Interviewer: The starting design is a nanobody against an (S)-ureidoglycine aminohydrolase cupin domain-containing protein.

Target: MVKFDKKKPTQEELTKLGVKEWGTWTKEVSEFPWEYDSKETFYVLEGEAEIASEGETISFGPGDLVTCYSGLKCTWNVKKPIKKHYRFGD

Nanobody: QVQLVESGGGLVQPGGSLRLSCAASGFTIKHYRMYWVRQAPGKGPEWLSHMSADGKVKKYTDSVKGRFTISRDNAKNTLYLQMNSLKPDDTAVYYCVALEHMNRDVDYWGQGTQVTVSS

The predicted pose of the binder on its target:
């Protein structure tokens, strides 16, 4: 099962996705469990974090577009206070 | 400021139907996992149903599955619970609850609406 993926989108891709219209979330340095029951796509503006699931870890920071798929059970580890735009669903 | 206001409760005979509404202000419900919870007198809370933020996953506890339907109207920022085939055991105060995005320490609760099922 695909858990998550990451890429560096172009400005054209960000505009096409409408990232500026998405929600905004911030979080201080912390570690917490999370279970996704919706697909989340998010674009990191500031900070740094990791997501770990079943022995696999993905790290991300400013400029990364990350997708976490429905069914993912993970641990978030916020390394530097993070700010992201996010949306649920397709 | 965040607010959830339930309505649509009342007195109904066994076998009847009610539709509960939960109007949200101060936040947009499509970004939240939303729950319906009820509490009967002298009993603990029962988490009846929830809807995922994207609206694609709907879950129900066994006692209401097939009789209750959770739905929402994003344009009205309102969550609904359609309750059919009501039984005296469904008598309770019904609450809607929103879980803040990725913050397990913050749940928003409404004040509740009374549903009474009796002959």
């Amino acid at each position: 099962m695909v858990k998550f993926d990451k890429k560096k989108p172009t400005q054209e891709e960000l505009t096409k996705l409408g990232v500026k219209e998405w929600g905004t979330w911030t979080k201080e340095v912390s570690e917490f469990p999370w279970e996704y029951d919706s697909k989340e796509t998010f674009y990191v503006l500031e900070g740094e974090a990791e997501i770990a699931s079943e022995g696999e870890t993905i790290s991300f920071g400013p400029g990364d577009l990350v997708t976490c798929y429905s069914g993912l059970k993970c641990t978030w580890n916020v390394k530097k206070p993070i700010k992201k735009h996010y949306r649920f669903g397709d | 400021q965040v607010q959830l206001v339930e309505s649509g409760g009342g007195l109904v005979q066994p076998g009847g139907s009610l539709r509960l509404s939960c109007a949200a202000s101060g936040f947009t419900i499509k970004h939240y996992r939303m729950y319906w919870v009820r509490q009967a007198p002298g009993k603990g809370p029962e988490w009846l149903s929830h809807m995922s933020a994207d609206g694609k996953v709907k879950k129900y506890t066994d006692s209401v599955k097939g009789r209750f339907t959770i739905s929402r109207d994003n344009a009205k920022n309102t969550l609904y619970l359609q309750m059919n085939s009501l039984k005296p055991d469904d008598t309770a105060v019904y609450y809607c609850v929103a879980l803040e995005h990725m913050n397990r320490d913050v749940d928003y609760w409404g004040q509740g609406t009374q549903v009474t099922v009796s002959s």

How does it sit?

Designer: Every structure and binding outcome here is computed, not measured. Numbering runs sequentially along each chain. CDR3 lies against the target's aromatic strand residues, including Trp25, Trp34 and Phe88. Arg33 in CDR1 forms a salt bridge with target Asp37, and CDR2 hydrogen-bonds to the neighbouring Ser38. This design is our baseline until a mutant improves on it.

Interviewer: Does the nanobody substitution Tyr32→Arg bring stronger predicted binding?

Designer: No, predicted binding weakens. Tyr32 in CDR1 has no stable target contact, yet the mutant cannot be placed reliably. Perhaps the ring supports the loop's shape.

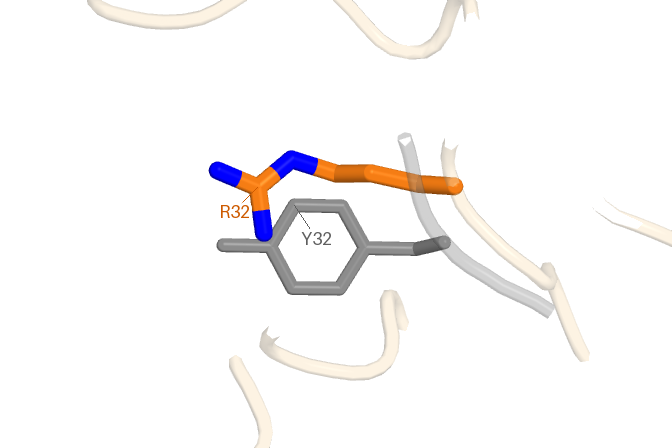
Tyr32→Arg, with no target residue near enough to draw; close-ups show old side chains in gray, new ones in orange and target residues in blue. Only one of the repeated predictions is pictured each time, with dashes for its possible hydrogen bonds; the text counts only contacts that most of the models share.

Interviewer: Would Leu99→Gln be expected to bind less well?

Designer: No, about as well. Leu99 in CDR3 rests on target Trp34 and glutamine lets go, so that contact seems dispensable.

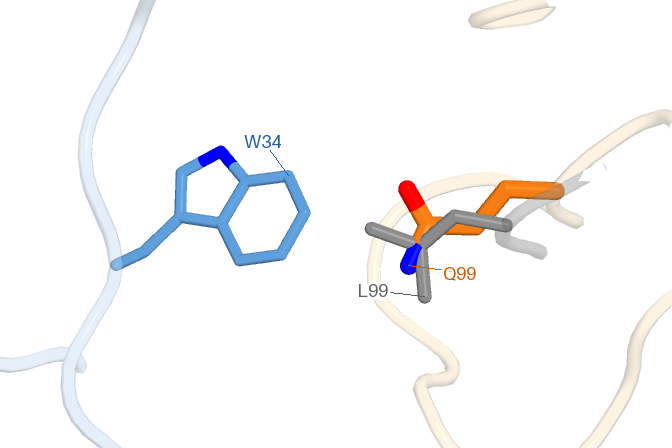
Leu99→Gln beside target Trp34.

Interviewer: Is modelled binding diminished with Val57→Asn?

Designer: No, it is undiminished. Valine in CDR2 only grazes target Asp37. Asparagine's amide hydrogen-bonds to that residue's backbone, but brings no clear gain, so the baseline stands.

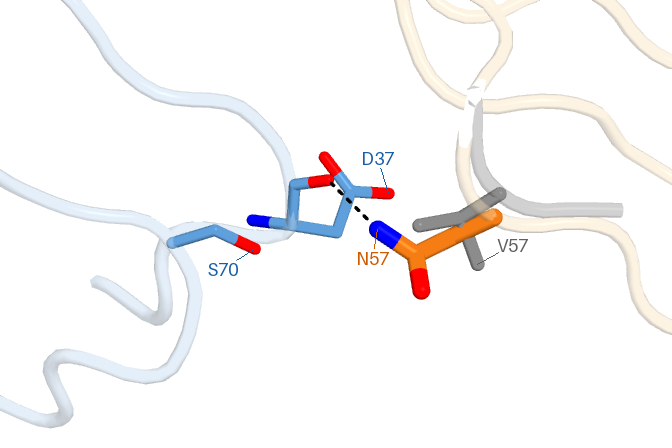
Val57→Asn with target Asp37 and Ser70.

Interviewer: Do Asp54→Gly, Leu99→Gln and His101→Tyr together strengthen predicted binding?

Designer: No, it weakens, and no dependable pose emerges. In the baseline, Asp54 hydrogen-bonds to target Ser38, Leu99 meets target Trp34, and His101 bonds to target Trp25 and Glu40. No single substitution can be blamed.

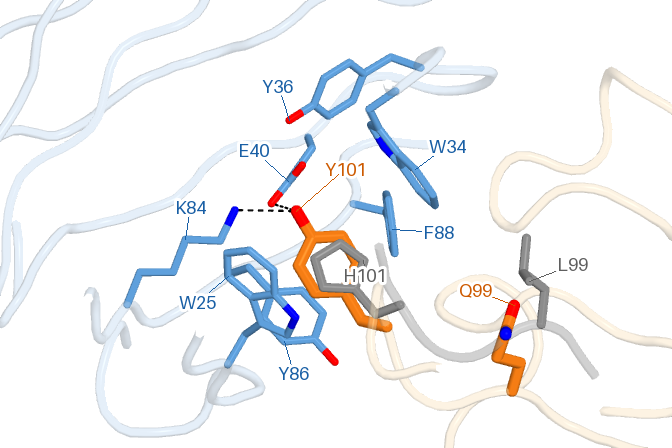
His101→Tyr and Leu99→Gln amid target Trp25, Trp34, Glu40 and Phe88.

Interviewer: Would Arg33→Lys bind less well in the predictions?

Designer: Yes, less well, with an uncertain placement. Arginine engages both the target's Asp37 side chain and its Glu35 backbone. Lysine keeps the charge but probably cannot replace the broad guanidinium group's hydrogen bonding.

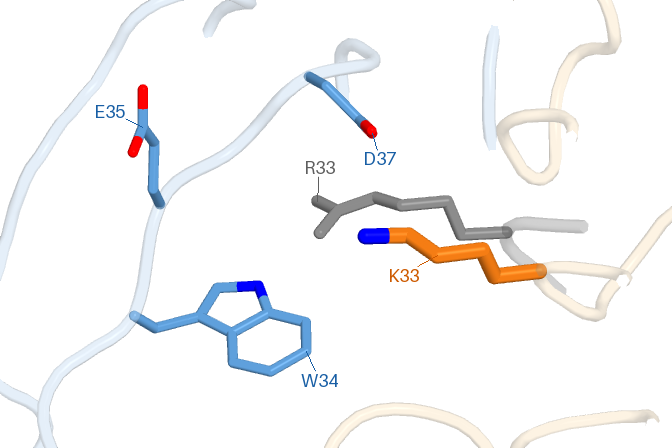
Arg33→Lys near target Trp34, Glu35 and Asp37.

Interviewer: Is predicted binding diminished with Val57→Asn, His101→Tyr and Arg104→Pro combined?

Designer: No, it is enhanced, and this becomes the baseline. Tyr101 keeps histidine's aromatic packing and bond to target Glu40, gives up the backbone bond to Trp25, and reaches target Lys84 with its hydroxyl. Pro104 lies against target Phe32, Pro33 and Trp34, where arginine meets only Trp34. Asn57 again bonds to target Asp37, while nanobody Ala53 loses its bond to target Ser38. Since Asn57 alone is neutral, the CDR3 pair plausibly matters, but neither is isolated.

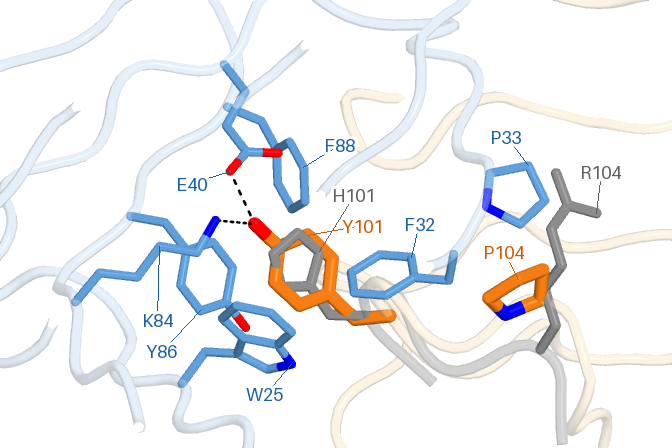
His101→Tyr and Arg104→Pro with target Trp25, Phe32, Pro33, Glu40 and Lys84.

Interviewer: Does Met102→Tyr give stronger predicted binding?

Designer: No, it weakens drastically, leaving no credible pose. Methionine in CDR3 nestles among target Trp25, Phe32, Trp34 and Trp76. That aromatic pocket likely suits a flexible hydrophobic chain better than a wide, rigid ring.

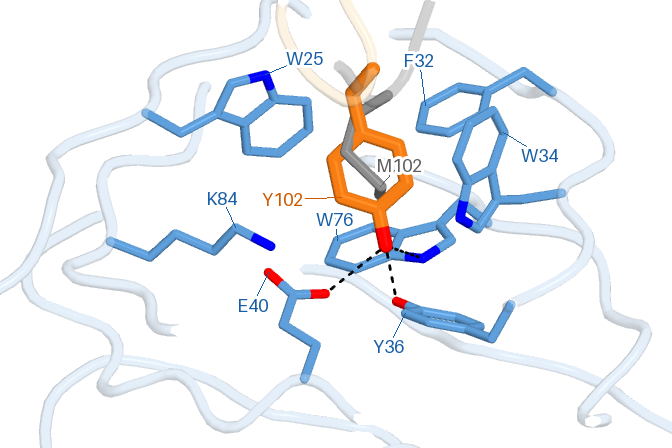
Met102→Tyr among target Trp25, Phe32, Trp34 and Trp76.

Interviewer: Would Val106→Lys be expected to bind less well?

Designer: No, about as well. Neither residue at this CDR3 position holds on to the target. Nanobody Arg33 picks up packing on target Trp34, without evident benefit.

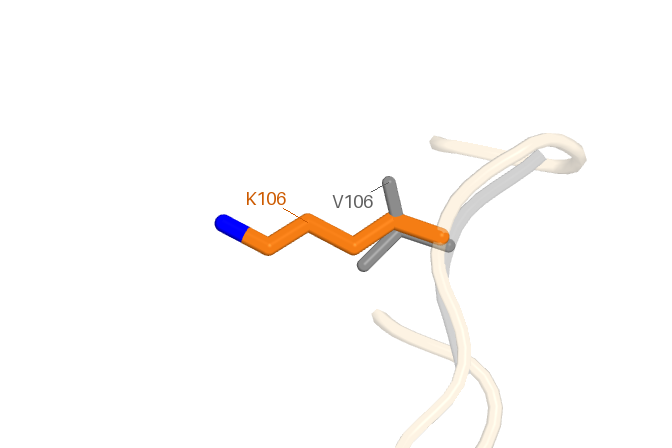
Val106→Lys, with no target residue in drawing range.

Interviewer: Do Asp54→Gly, Leu99→Gln and Asn103→Asp diminish modelled binding?

Designer: No, it holds level. Gly54 gives up the hydrogen bond to target Ser38, Gln99 stays on target Trp34, and Asp103 turns a glancing contact with target Lys27 into a salt bridge. Losses and gains may cancel, or all be minor. None is carried forward.

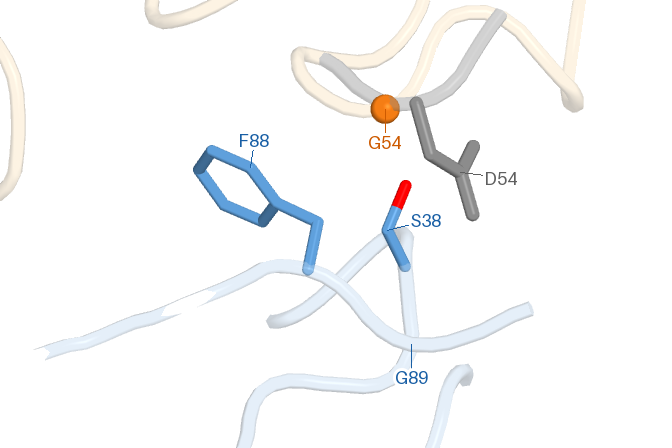
Asp54→Gly near target Ser38, Phe88 and Gly89.

Interviewer: Does Asp54→Ala alone strengthen predicted binding?

Designer: No, it matches the baseline. Alanine at this CDR2 position merely brushes target Ser38 and Phe88, so aspartate's hydrogen bond to Ser38 appears optional.

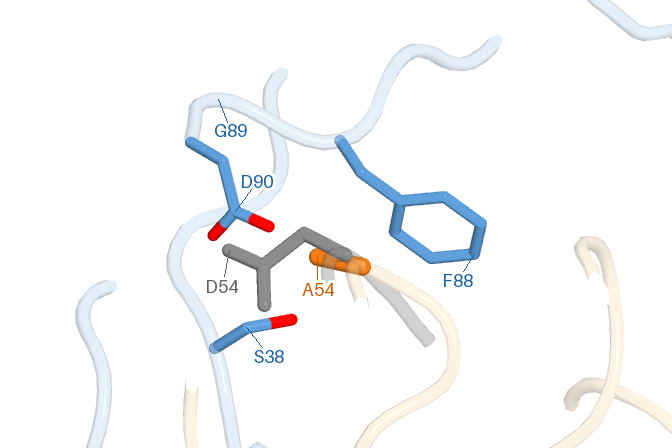
Asp54→Ala near target Ser38, Phe88 and Asp90.

Interviewer: Would a mutant with Lys30→Ser, Leu99→Asn and Tyr101→Gly be predicted to bind less well?

Designer: Yes, less well. Gly101 forfeits the ring's packing and the bonds to target Glu40 and Lys84, Asn99 leaves target Trp34, and Ser30 remains peripheral. The nanobody shifts, its His31 gaining contacts while its Arg33 and Pro104 lose some. Removing tyrosine is the likeliest cause, though the substitutions come together.

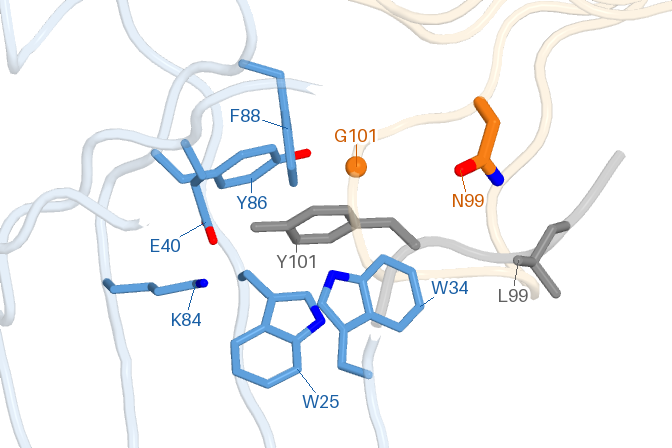
Tyr101→Gly and Leu99→Asn with target Trp25, Trp34, Glu40 and Lys84.

Interviewer: Is predicted binding diminished with Ala53→Tyr?

Designer: Yes, diminished. Alanine in CDR2 sits against target Phe88, and tyrosine also reaches target Trp34. The extra contact doesn't pay, possibly because the ring crowds a tight spot.

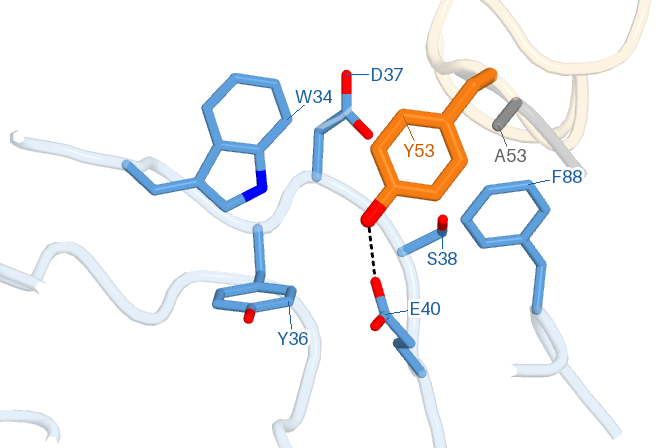
Ala53→Tyr with target Trp34, Asp37, Ser38 and Phe88.

Interviewer: Does Asp107→Tyr bring stronger predicted binding?

Designer: Yes, stronger, and it joins the baseline. Neither residue makes a lasting target contact, so the interface offers no explanation. An effect on CDR3's conformation is conceivable.

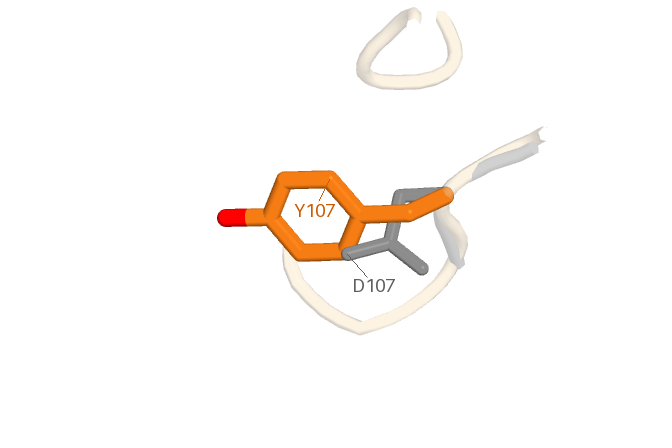
Asp107→Tyr, with no target residue close enough to show.

Interviewer: Would Glu100→Thr be expected to bind less well?

Designer: Yes, less well. Both residues only skim target Trp34, so contacts don't account for it. Branched threonine might alter the CDR3 backbone.

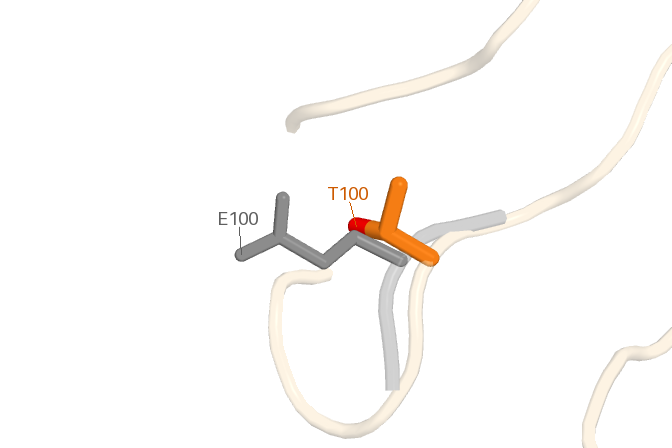
Glu100→Thr, with no target residue near enough to appear.

Interviewer: Is modelled binding diminished with Arg33→Lys, Lys56→Arg and Glu100→Asp?

Designer: Yes, severely, and the pose becomes unreliable. In the baseline, Lys56 and Glu100 make only faint contact with target Asp90 and Trp34, respectively, whereas Arg33 grips target Glu35 and Asp37. Lys33 is a suspect because it already hurts alone, but the others may contribute.

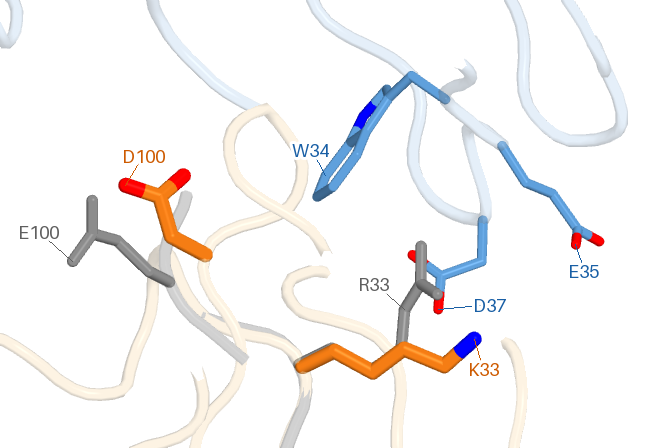
Arg33→Lys and Glu100→Asp, laid onto the earlier design's pose, with target Trp34, Glu35 and Asp37.

Interviewer: Does His31→Asn strengthen predicted binding?

Designer: No, it matches the baseline, which keeps histidine. This CDR1 residue hydrogen-bonds to target Tyr86 and lies against both Tyr86 and Phe88. Asparagine retains only the Phe88 contact, suggesting the rest adds little.

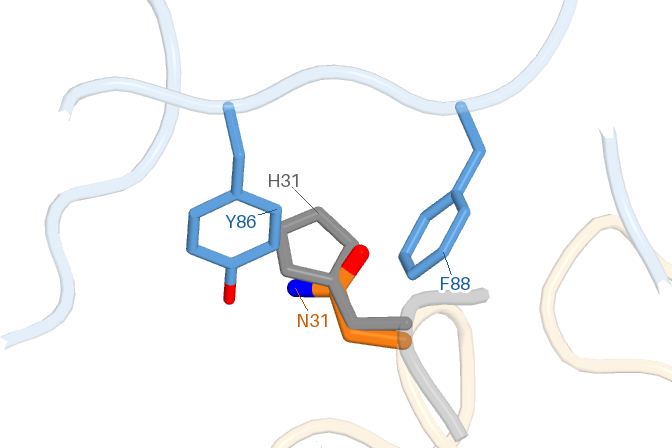
His31→Asn beside target Tyr86 and Phe88.

Interviewer: Would Lys30→Ser alone be expected to bind less well?

Designer: No, better, so the baseline takes it. Lysine and serine at this CDR1 position both just graze target Phe88, leaving the gain unexplained. It does suggest serine isn't what harms the earlier triple mutant.

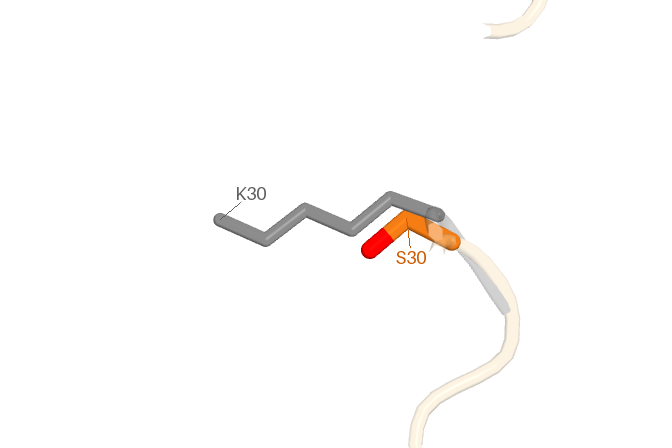
Lys30→Ser, with no target residue close enough to draw.

Interviewer: Is predicted binding diminished with Asp54→Tyr?

Designer: Yes, diminished. Tyrosine trades aspartate's hydrogen bonding to target Ser38 for packing on target Phe88. Since alanine is tolerated here, bulk is a likelier problem than the missing acid.

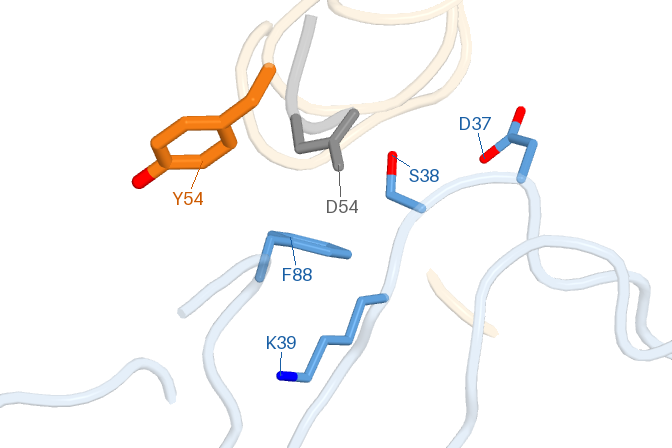
Asp54→Tyr with target Asp37, Ser38, Lys39 and Phe88.

Interviewer: Which design comes out best overall?

Designer: The one carrying Lys30→Ser, Val57→Asn, His101→Tyr, Arg104→Pro and Asp107→Tyr. It is predicted to bind far better than the start, with a confidently modelled interface.

Its sequence: QVQLVESGGGLVQPGGSLRLSCAASGFTISHYRMYWVRQAPGKGPEWLSHMSADGKNKKYTDSVKGRFTISRDNAKNTLYLQMNSLKPDDTAVYYCVALEYMNPDVYYWGQGTQVTVSS

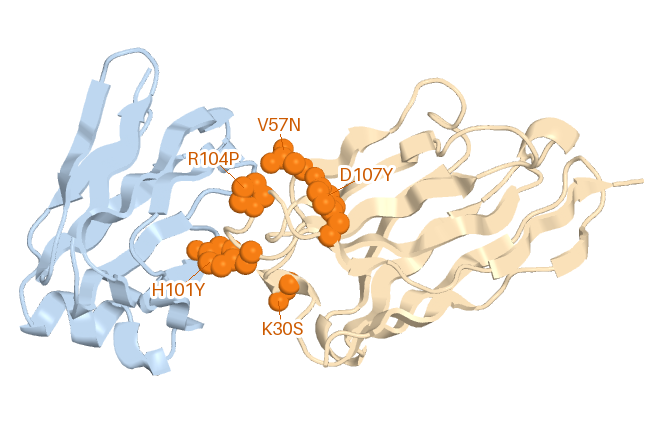
The final complex, with the target pale blue, the nanobody pale orange and side chains that differ from the start as orange spheres.

Interviewer: What does this target want from a binder?

Designer: The predictions favor a CDR3 that fits the target's aromatic surface. That means flexible, hydrophobic Met102 among target Trp25, Phe32, Trp34 and Trp76, and Tyr101 packing against target Trp25, Tyr86 and Phe88 while its hydroxyl reaches Glu40 and Lys84. Compact Pro104 covers target Phe32, Pro33 and Trp34, though its separate worth is unknown.

At the target's Glu35 to Ser38 stretch, they favor arginine at nanobody position 33 and small residues at 53 and 54. Nanobody Asn57 adds hydrogen bonds to target Asp37 and Ser70, although it is neutral alone. Nanobody positions 31, 99 and 106 tolerate the substitutions tried singly.

They argue against lysine at nanobody position 33, tyrosine at 53, 54 or 102, and probably glycine at 101. They also favor keeping the nanobody's Tyr32 and Glu100 and adopting Ser30 and Tyr107, so residues with little or no target contact still deserve attention.